The target is a DUF5063 domain-containing protein from Bacteroidota.

Target sequence: MDQEEILDEAVYSPYALEFLAIAQKFCLFIEEVHKHKKKEIYNSLHKALPLLYVKGSLLPDVYVEDFGMNEKYVTVENWQDVFNELRQIFGIDDEYWFIENDNPLNDLVKGSISDNLTDIYQDMKDFVILYQKPIRDAKKIAVWEIKELFMSHWGVRAVNLLKVIHYKLYSEKIGRDLNYSGD

Starting minibinder: MSLEELLRKMASAISSGASDEEFEELMRAFREEMRRESSSGSSSSLSPEELKEKYRPYLALYHRYMRRRRRQ

The two are predicted to dock like this:
């Protein structure tokens, strides 16, 4: 079996199918986010984002010959609608400060939970829709692309969000560990 | 129009504030040229590795366009 035949079969592997299932569940959660309170959203994402990241890191290499079946589902309007809904839900919690990796002056940069989360949703939704087409070349593009975007786009966004959400959930505990006074 | 020229046009469209329709036409043209380059019977068709090298900047420009729209 040559390398091209092995990579062709990888698009149907358990790793790709497991990622699809998790990506679908994530997309459905974001699409129904208005049904949840902010704390419930943090609790769900606190589990969903690490799972998505781990499964993203396990995505197989896939051989793609024909990129013509690449299609994008999420429009600018869809993206904006999701972003606006999330921003309204998170309210004053939405913005946070961080030090960017390639900022040698250690200047703080402002981030947004809704911005990062919508970017992850965009990548997941485009993947789910493309992979589910009954066309092998579309599935190959979908898996190859979502792995590329793990490395360049949504993976780091999941990491950024996990840190922020961890603090939203556990700031009281973190304060006790770092600043125990004995009072 | 070559994949390289389409990438340059996409970058220019972002900086000039092109409409969503204009940018999506460039994306469609890029996809059509990708298909032509991958399935051409000519000796000048691109290899899968060369197509990947053109597709990565396309993805970056797509995300850059979406970010620009947010900030308007």
């Amino acid at each position: 079996m040559d390398q091209e035949e092995i990579l062709d079969e990888a698009v149907y592997s358990p790793y790709a199918l497991e990622f699809l299932a998790i990506a679908q569940k994530f997309c459905l959660f974001i699409e129904e986010v208005h049904k949840h309170k902010k704390k419930e959203i943090y609790n769900s994402l606190h589990k969903a984002l690490p799972l998505l990241y781990v499964k993203g890191s396990l995505l197989p290499d896939v051989y793609v010959e024909d990129f013509g079946m690449n299609e994008k589902y999420v429009t600018v309007e869809n993206w904006q609608d999701v972003f606006n809904e999330l921003r309204q839900i998170f309210g004053i919690d939405d913005e946070y400060w961080f030090i960017e990796n390639d900022n040698p002056l250690n200047d703080l940069v402002k981030g947004s939970i809704s911005d990062n989360l919508t970017d992850i949703y965009q990548d997941m939704k485009d993947f789910v829709i493309l992979y589910q087409k009954p066309i092998r070349d579309a599935k190959k593009i979908a898996v190859w692309e979502i792995k590329e975007l793990f490395m360049s786009h949504w993976g780091v966004r999941a990491v950024n969000l996990l840190k922020v959400i961890h603090y939203k959930l556990y700031s009281e505990k973190i304060g006790r560990d770092l600043n125990y006074s004995g009072d | 129009m070559s994949l390289e020229e389409l990438l340059r046009k996409m970058a220019s469209a972002i900086s000039s504030g092109a409409s969503d329709e204009e940018f999506e036409e460039l994306m469609r043209a890029f996809r059509e040229e990708m298909r032509r380059e991958s399935s051409s019977g000519s000796s000048s068709s691109l290899s899968p590795e060369e197509l990947k090298e053109k597709y990565r900047p396309y993805l970056a420009l797509y995300h850059r366009y979406m970010r620009r729209r947010r900030r308007q």

All structures here are computed rather than measured, and every effect is a prediction judged at the binding interface.

What does Leu51Phe, in the binder's third helix, do to the starting design, the first template? It is predicted to diminish binding. Both side chains rest against the target's Phe67, so the ring finds no new partner, while the binder's Tyr62 loses its packing with the target's Gln122. The extra bulk may fit less comfortably here, and leucine stays.

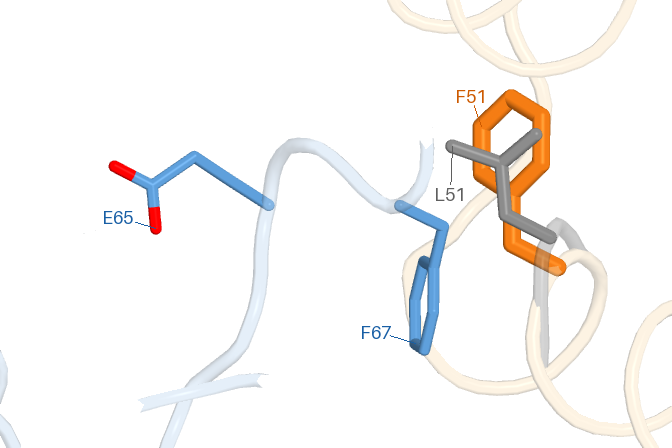
Leu51Phe near the target's Glu65 and Phe67, with the old side chain gray, the new one orange and target residues blue. Only one of the repeated predictions is pictured each time, with dashes for its possible hydrogen bonds; some don't hold up in repeat predictions, and the text doesn't count them.

How does Ser38Trp, in the second helix, fare? Predicted affinity decreases, so the change is dropped. Serine hydrogen-bonds to the target's Asp66, whereas tryptophan lies across its Val64, Glu65 and Phe67 and bonds to the Glu65 backbone. The binder's Pro48 and Leu51 lose their hold on the same target loop, suggesting that the large ring displaces useful packing.

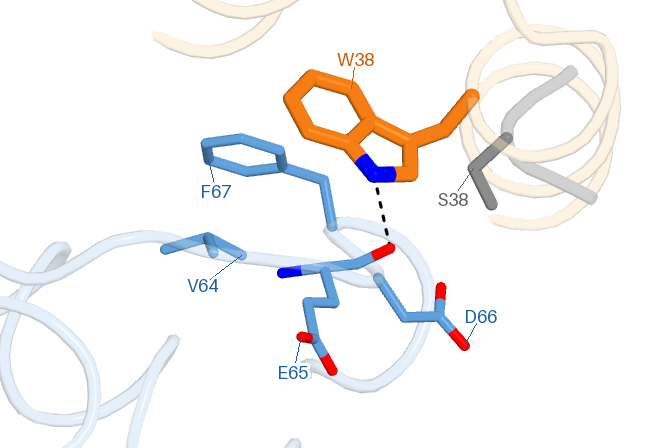
Ser38Trp with the target's Val64, Glu65, Asp66 and Phe67.

What happens when Arg31Glu, Met34Glu, Leu51Glu and Arg67Lys arrive together? They are predicted to destabilize the complex greatly, and the template stands. No reliable binding arrangement emerges. In the template, Met34 and Leu51 both cover the target's Phe67. Glutamates would plausibly suit that greasy ring and its acidic neighbors poorly, though this round cannot single out a cause.

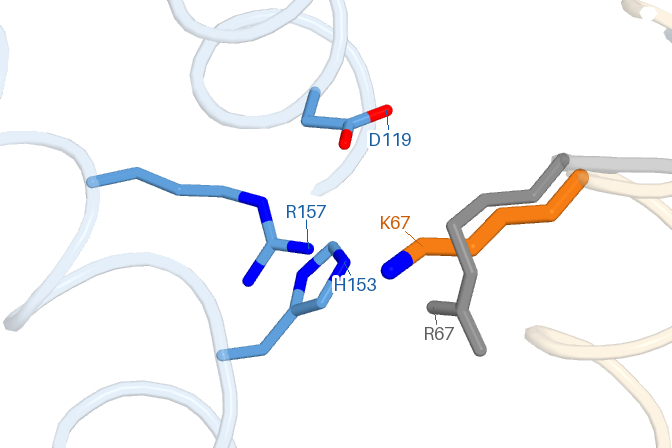
Arg67Lys with the target's Asp119, His153 and Arg157.

Does Lys52His, in the third helix, make a difference? Predicted affinity is essentially unchanged. Histidine preserves lysine's packing against the target's Phe67 and Trp144, adds Tyr63 and hydrogen-bonds to the Val64 backbone. Other contacts come and go with no net benefit. Either side chain appears able to cover these aromatic rings, and the template keeps lysine.

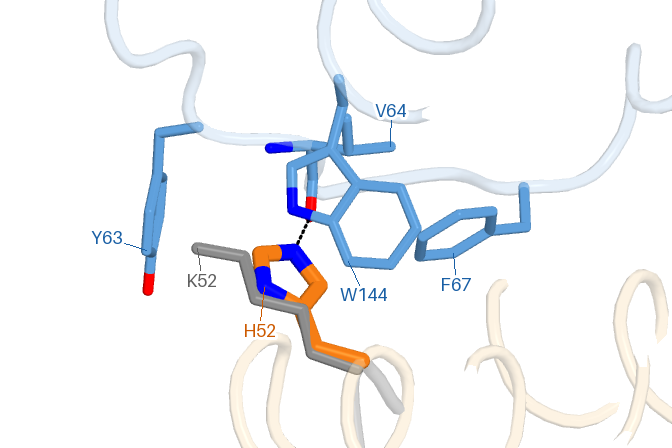
Lys52His with the target's Tyr63, Val64, Phe67 and Trp144.

And Glu53Ala, one position along? Predicted binding stays about level, so it is not adopted. Neither glutamate nor alanine makes lasting contact with the target, which probably explains why removing the charge matters so little.

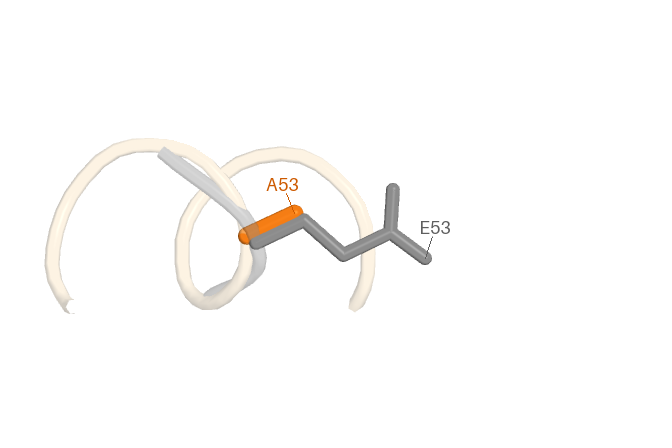
Glu53Ala, with no target residue close enough to draw.

What comes of Arg35His, in the second helix? It is predicted to boost binding and becomes the template. Arginine lies against the target's Gly68 and bonds to its backbone; histidine instead packs against and hydrogen-bonds to the target's Asp66. The shorter side chain may let the helices settle better: the binder's Met27, Arg31 and Tyr55 gain contact with the target's Lys72, Glu71 and Ile141, respectively, although Pro48 leaves the target's Tyr63.

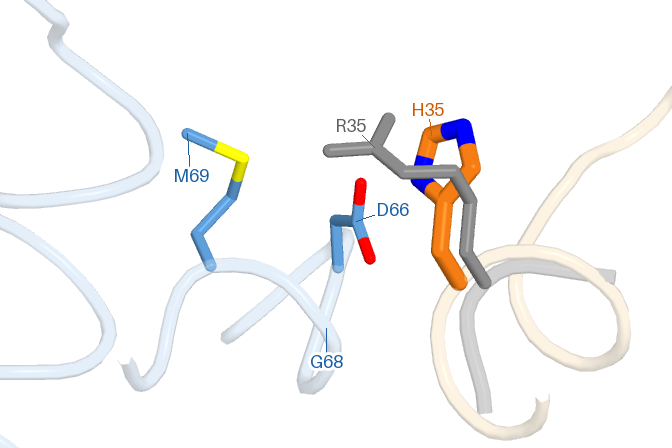
Arg35His with the target's Asp66, Gly68 and Met69.

With His35 in place, what is the effect of Arg56Lys in the third helix? The swap is predicted to destabilize the complex, and arginine is retained. Lysine touches the target's Trp144 and Glu148 but fails to reproduce the salt bridge to Glu148, and the binder's Leu59 slips off the target's Leu149. Charge alone seems insufficient; arginine's longer reach and broad tip probably matter.

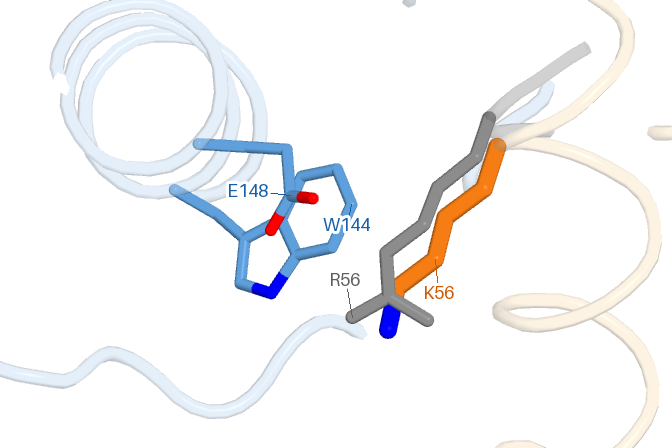
Arg56Lys with the target's Trp144 and Glu148.

How does the complex respond to Met66Phe, farther along that helix? Predicted affinity increases, and the change joins the template. Both side chains sit among the target's Val74, Thr75, Val76, Trp79 and Gln122. With the partners unchanged, the contacts alone do not explain the gain, but a rigid aromatic ring may fill this largely nonpolar site more snugly than flexible methionine.

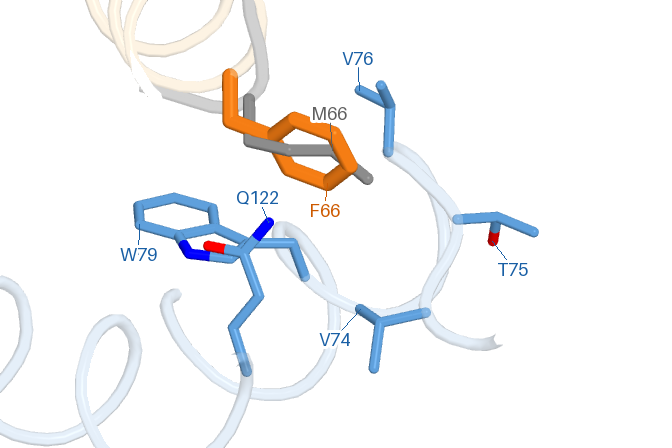
Met66Phe with the target's Val74, Thr75, Val76, Trp79 and Gln122.

What follows from combining Asp20Leu, His35Tyr, Leu51Phe and Arg67His? Predicted affinity decreases sharply, and the set is discarded. The binder has no dependable placement. The changes put at risk the template's contacts from Asp20 to the target's Val76, His35 to its Asp66 and Arg67 to its Asp119. Leu51Phe was already unfavorable alone, but its share here is unknown.

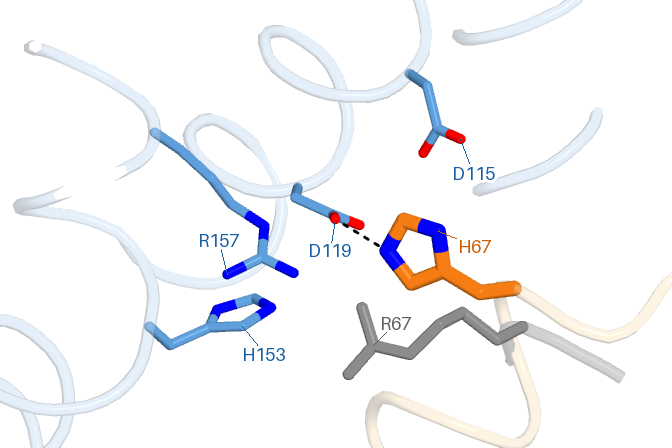
Arg67His with the target's Asp115, Asp119, His153 and Arg157.

Does Ser39Thr, in the second helix, shift the balance? The predicted effect is negligible, and serine remains. It has no persistent target partner, and threonine only grazes the target's Asp66. An added methyl group at the fringe of the interface apparently buries too little to count.

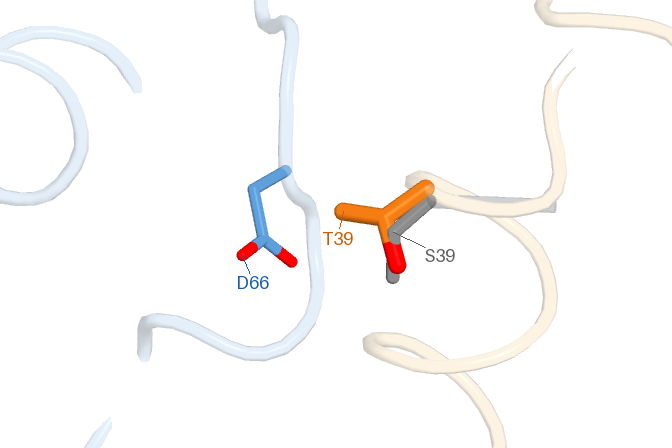
Ser39Thr with the target's Asp66.

What about Arg31Ala, in the same helix? It is predicted to diminish binding and is set aside. Arginine packs along the target's Asn70 and Glu71, while alanine just brushes its Gly68 and Asn70. The binder's Tyr55 also loses its hydrogen bond to Asn70 and its packing with the target's Ile141. In this template, the gains elsewhere apparently fail to offset those losses.

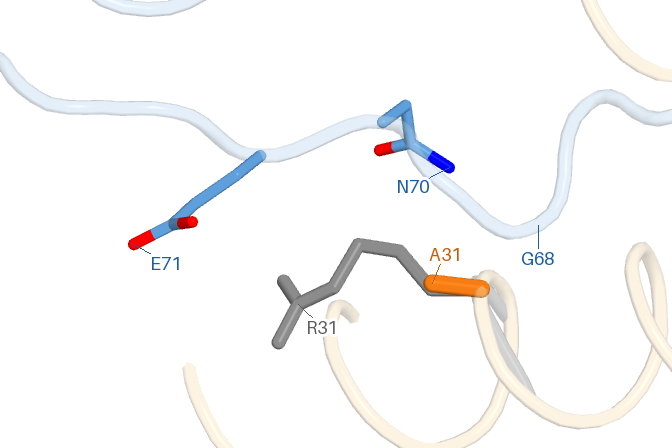
Arg31Ala with the target's Gly68, Asn70 and Glu71.

How do Leu51Asn, Tyr55Trp, Arg56Ala and Tyr62Glu, all in the third helix, perform together? They are predicted to diminish binding severely, leaving the template as it is. No trustworthy complex is modelled. The template's Tyr55 nestles among the target's Phe67, Ile141 and Trp144 and bonds to Glu145, while Tyr62 bonds to the target's Gln122 and Asp126. Glutamate could repel that aspartate, but with Leu51's packing and Arg56's salt bridge also at stake, the causes cannot be separated.

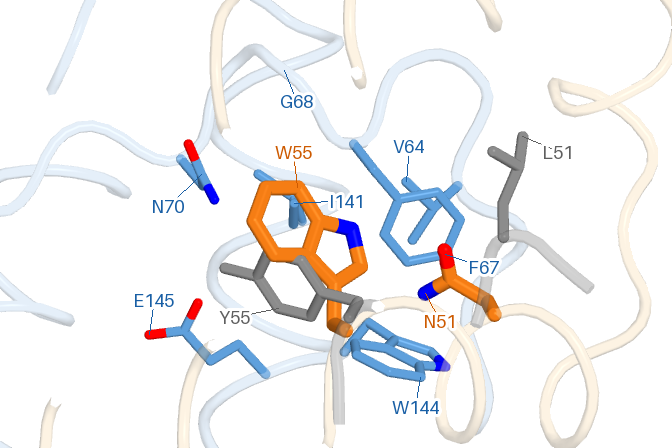
Tyr55Trp and Leu51Asn laid onto the template's pose, with target residues including Phe67, Asn70, Ile141, Trp144 and Glu145.

What is the result of Lys9Ala, Arg31Gly, Pro48Arg and Lys54Phe, spread over all three helices? The combination is predicted to stabilize the complex, and all four enter the template. Arg48 packs against the target's Tyr63 and bonds to its Val64 backbone, where proline had no stable contact. Positions 9 and 54 stay clear of the target. Gly31, like alanine earlier, gives up arginine's packing, so the other changes may be compensating. Arg48 is a plausible contributor, but it is not tested alone.

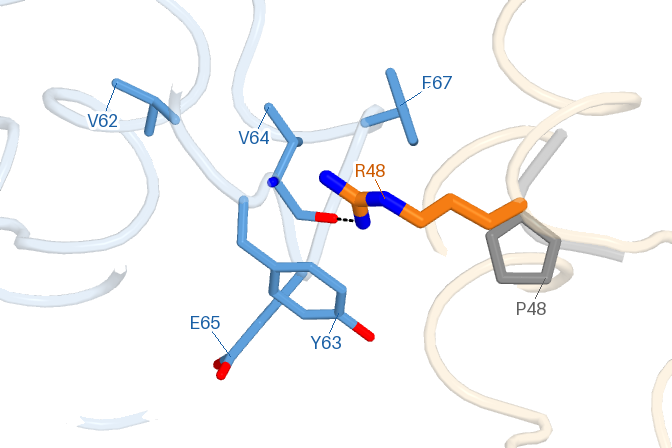
Pro48Arg with the target's Val62, Tyr63, Val64, Glu65 and Phe67.

Where does Asp20Ala, in the second helix, lead? It is predicted to destabilize the complex substantially, so aspartate stays. Its contact with the target's Val76 disappears and the binder shifts position, with Met27 moving from the target's Lys72 to Met69 and Ser38 losing its bond to the target's Phe67 backbone. Asp20 may help set the binder's orientation, though so modest a contact hardly explains so large an effect.

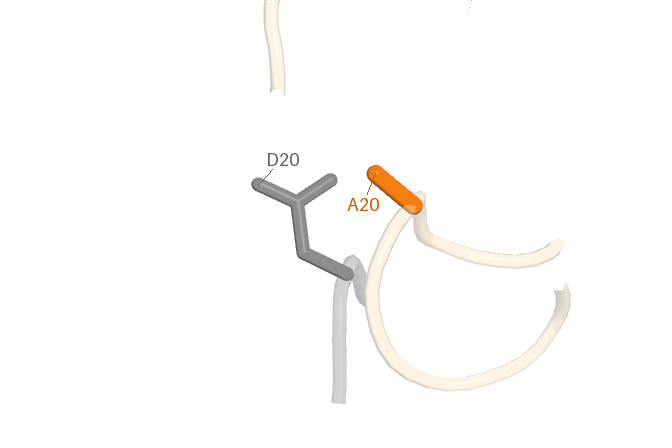
Asp20Ala, with the old binder laid onto the new pose and no target residue close enough to draw.

Does Ser42Glu, in the loop between the second and third helices, matter? Predicted affinity holds about steady, and the change is not kept. Neither residue engages the target, so the new charge probably just faces solvent.

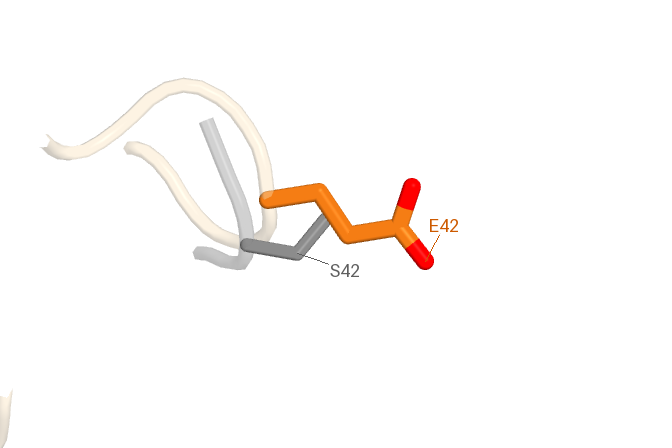
Ser42Glu, with no target residue near enough to show.

What do Asp20Ile, Met27Leu, Arg56Asn and Arg69Phe do as a group? A steep decrease in affinity is predicted, and none is carried forward. The binder finds no convincing position. In the template, Asp20 and Arg69 both touch the target's Val76, Met27 lies against its Lys72, and Arg56 pairs with its Glu148. Earlier single changes point to positions 20 and 56 as sensitive, without establishing the cause here.

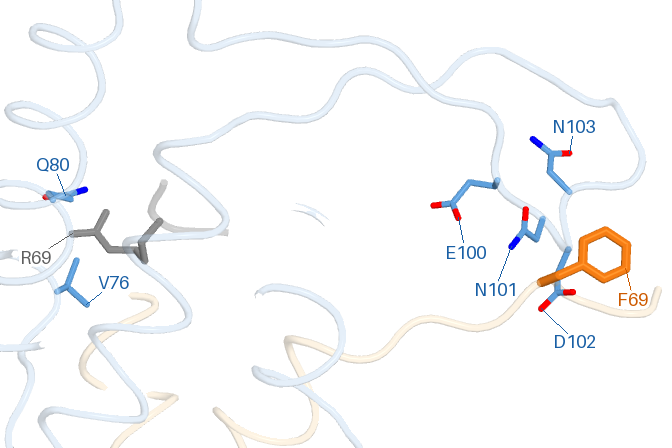
Arg69Phe laid onto the template's pose, with target residues including Val76, Gln80 and Glu100.

What does Ser45Pro, in the connecting loop, bring? It leaves predicted binding much the same, and the template keeps serine. Neither side chain has a regular target contact. Proline restricts the backbone, and the binder's Arg48 loses its bond to the target's Val64, suggesting that this bond is not decisive by itself.

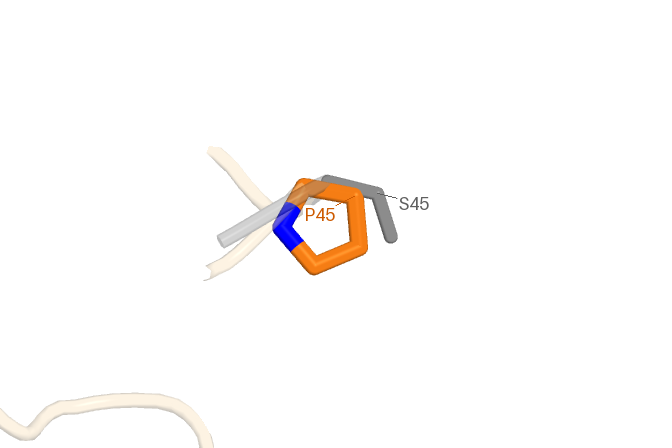
Ser45Pro, with no target residue close enough to draw.

How does the set Met27Ile, Lys52Ile, Arg56Leu and Arg69Ala turn out? It is predicted to diminish binding heavily and is dropped. No credible binding arrangement is found. Shorter, nonpolar side chains replace long ones that reach the target's Lys72, Phe67, Trp144, Glu148 and Val76. Leucine cannot form the salt bridge to Glu148, which may account for part of the loss.

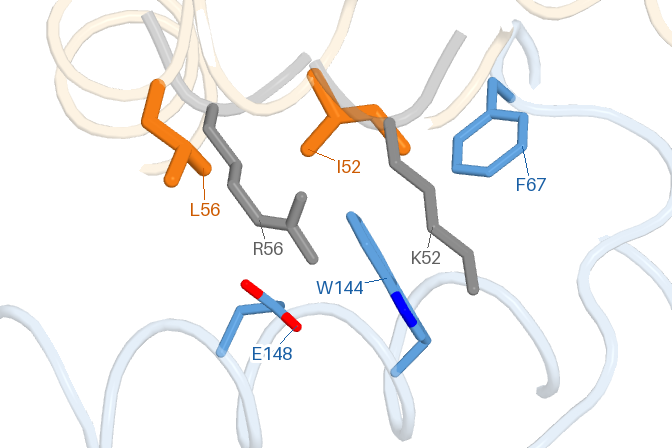
Lys52Ile and Arg56Leu laid onto the template's pose, with the target's Phe67, Trp144 and Glu148.

The best design overall carries Lys9Ala, Arg31Gly, Arg35His, Pro48Arg, Lys54Phe and Met66Phe. It is predicted to bind far better than the start, with a confidently modelled interface.

Final sequence: MSLEELLRAMASAISSGASDEEFEELMRAFGEEMHRESSSGSSSSLSREELKEFYRPYLALYHRYFRRRRRQ

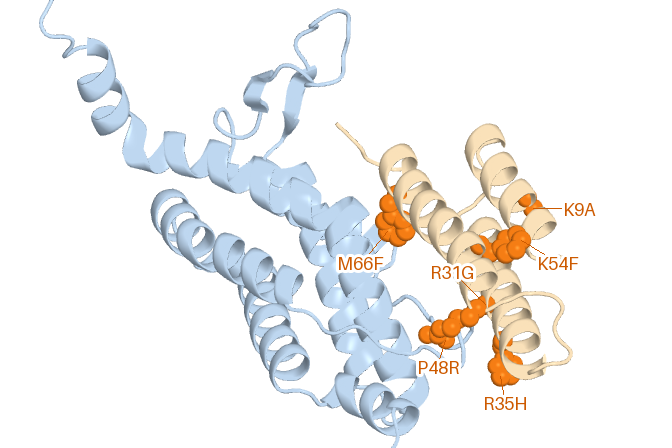
The final complex, with the target pale blue, the binder pale orange and side chains that differ from the start as orange spheres.

For this target, the predictions favor a binder whose third helix carries most of the interface, supported by the second. Binder Phe66 suits the site around the target's Val76 and Trp79, and Met34, Leu51 and Lys52 cover the target's Phe67, with histidine also tolerated at 52. Binder Tyr55 and Tyr62 combine ring packing with hydrogen bonds to the target's Glu145 and to its Gln122 and Asp126, respectively, although neither is changed alone.

The target's acidic residues are met by hydrogen-bonding or positive side chains: binder His35 at Asp66, Arg56 at Glu148, His63 at Asp123, and Arg70 at Asp115 and Asp119. The predictions also favor keeping Asp20, while Arg48 and Gly31 are supported only as part of their combination. They disfavor bulky rings at binder positions 38 and 51, lysine at 56, lone alanine changes at 20 and 31, and replacing several interface residues at once. The changes tried at positions 39, 42, 45 and 53 offer little predicted gain or loss.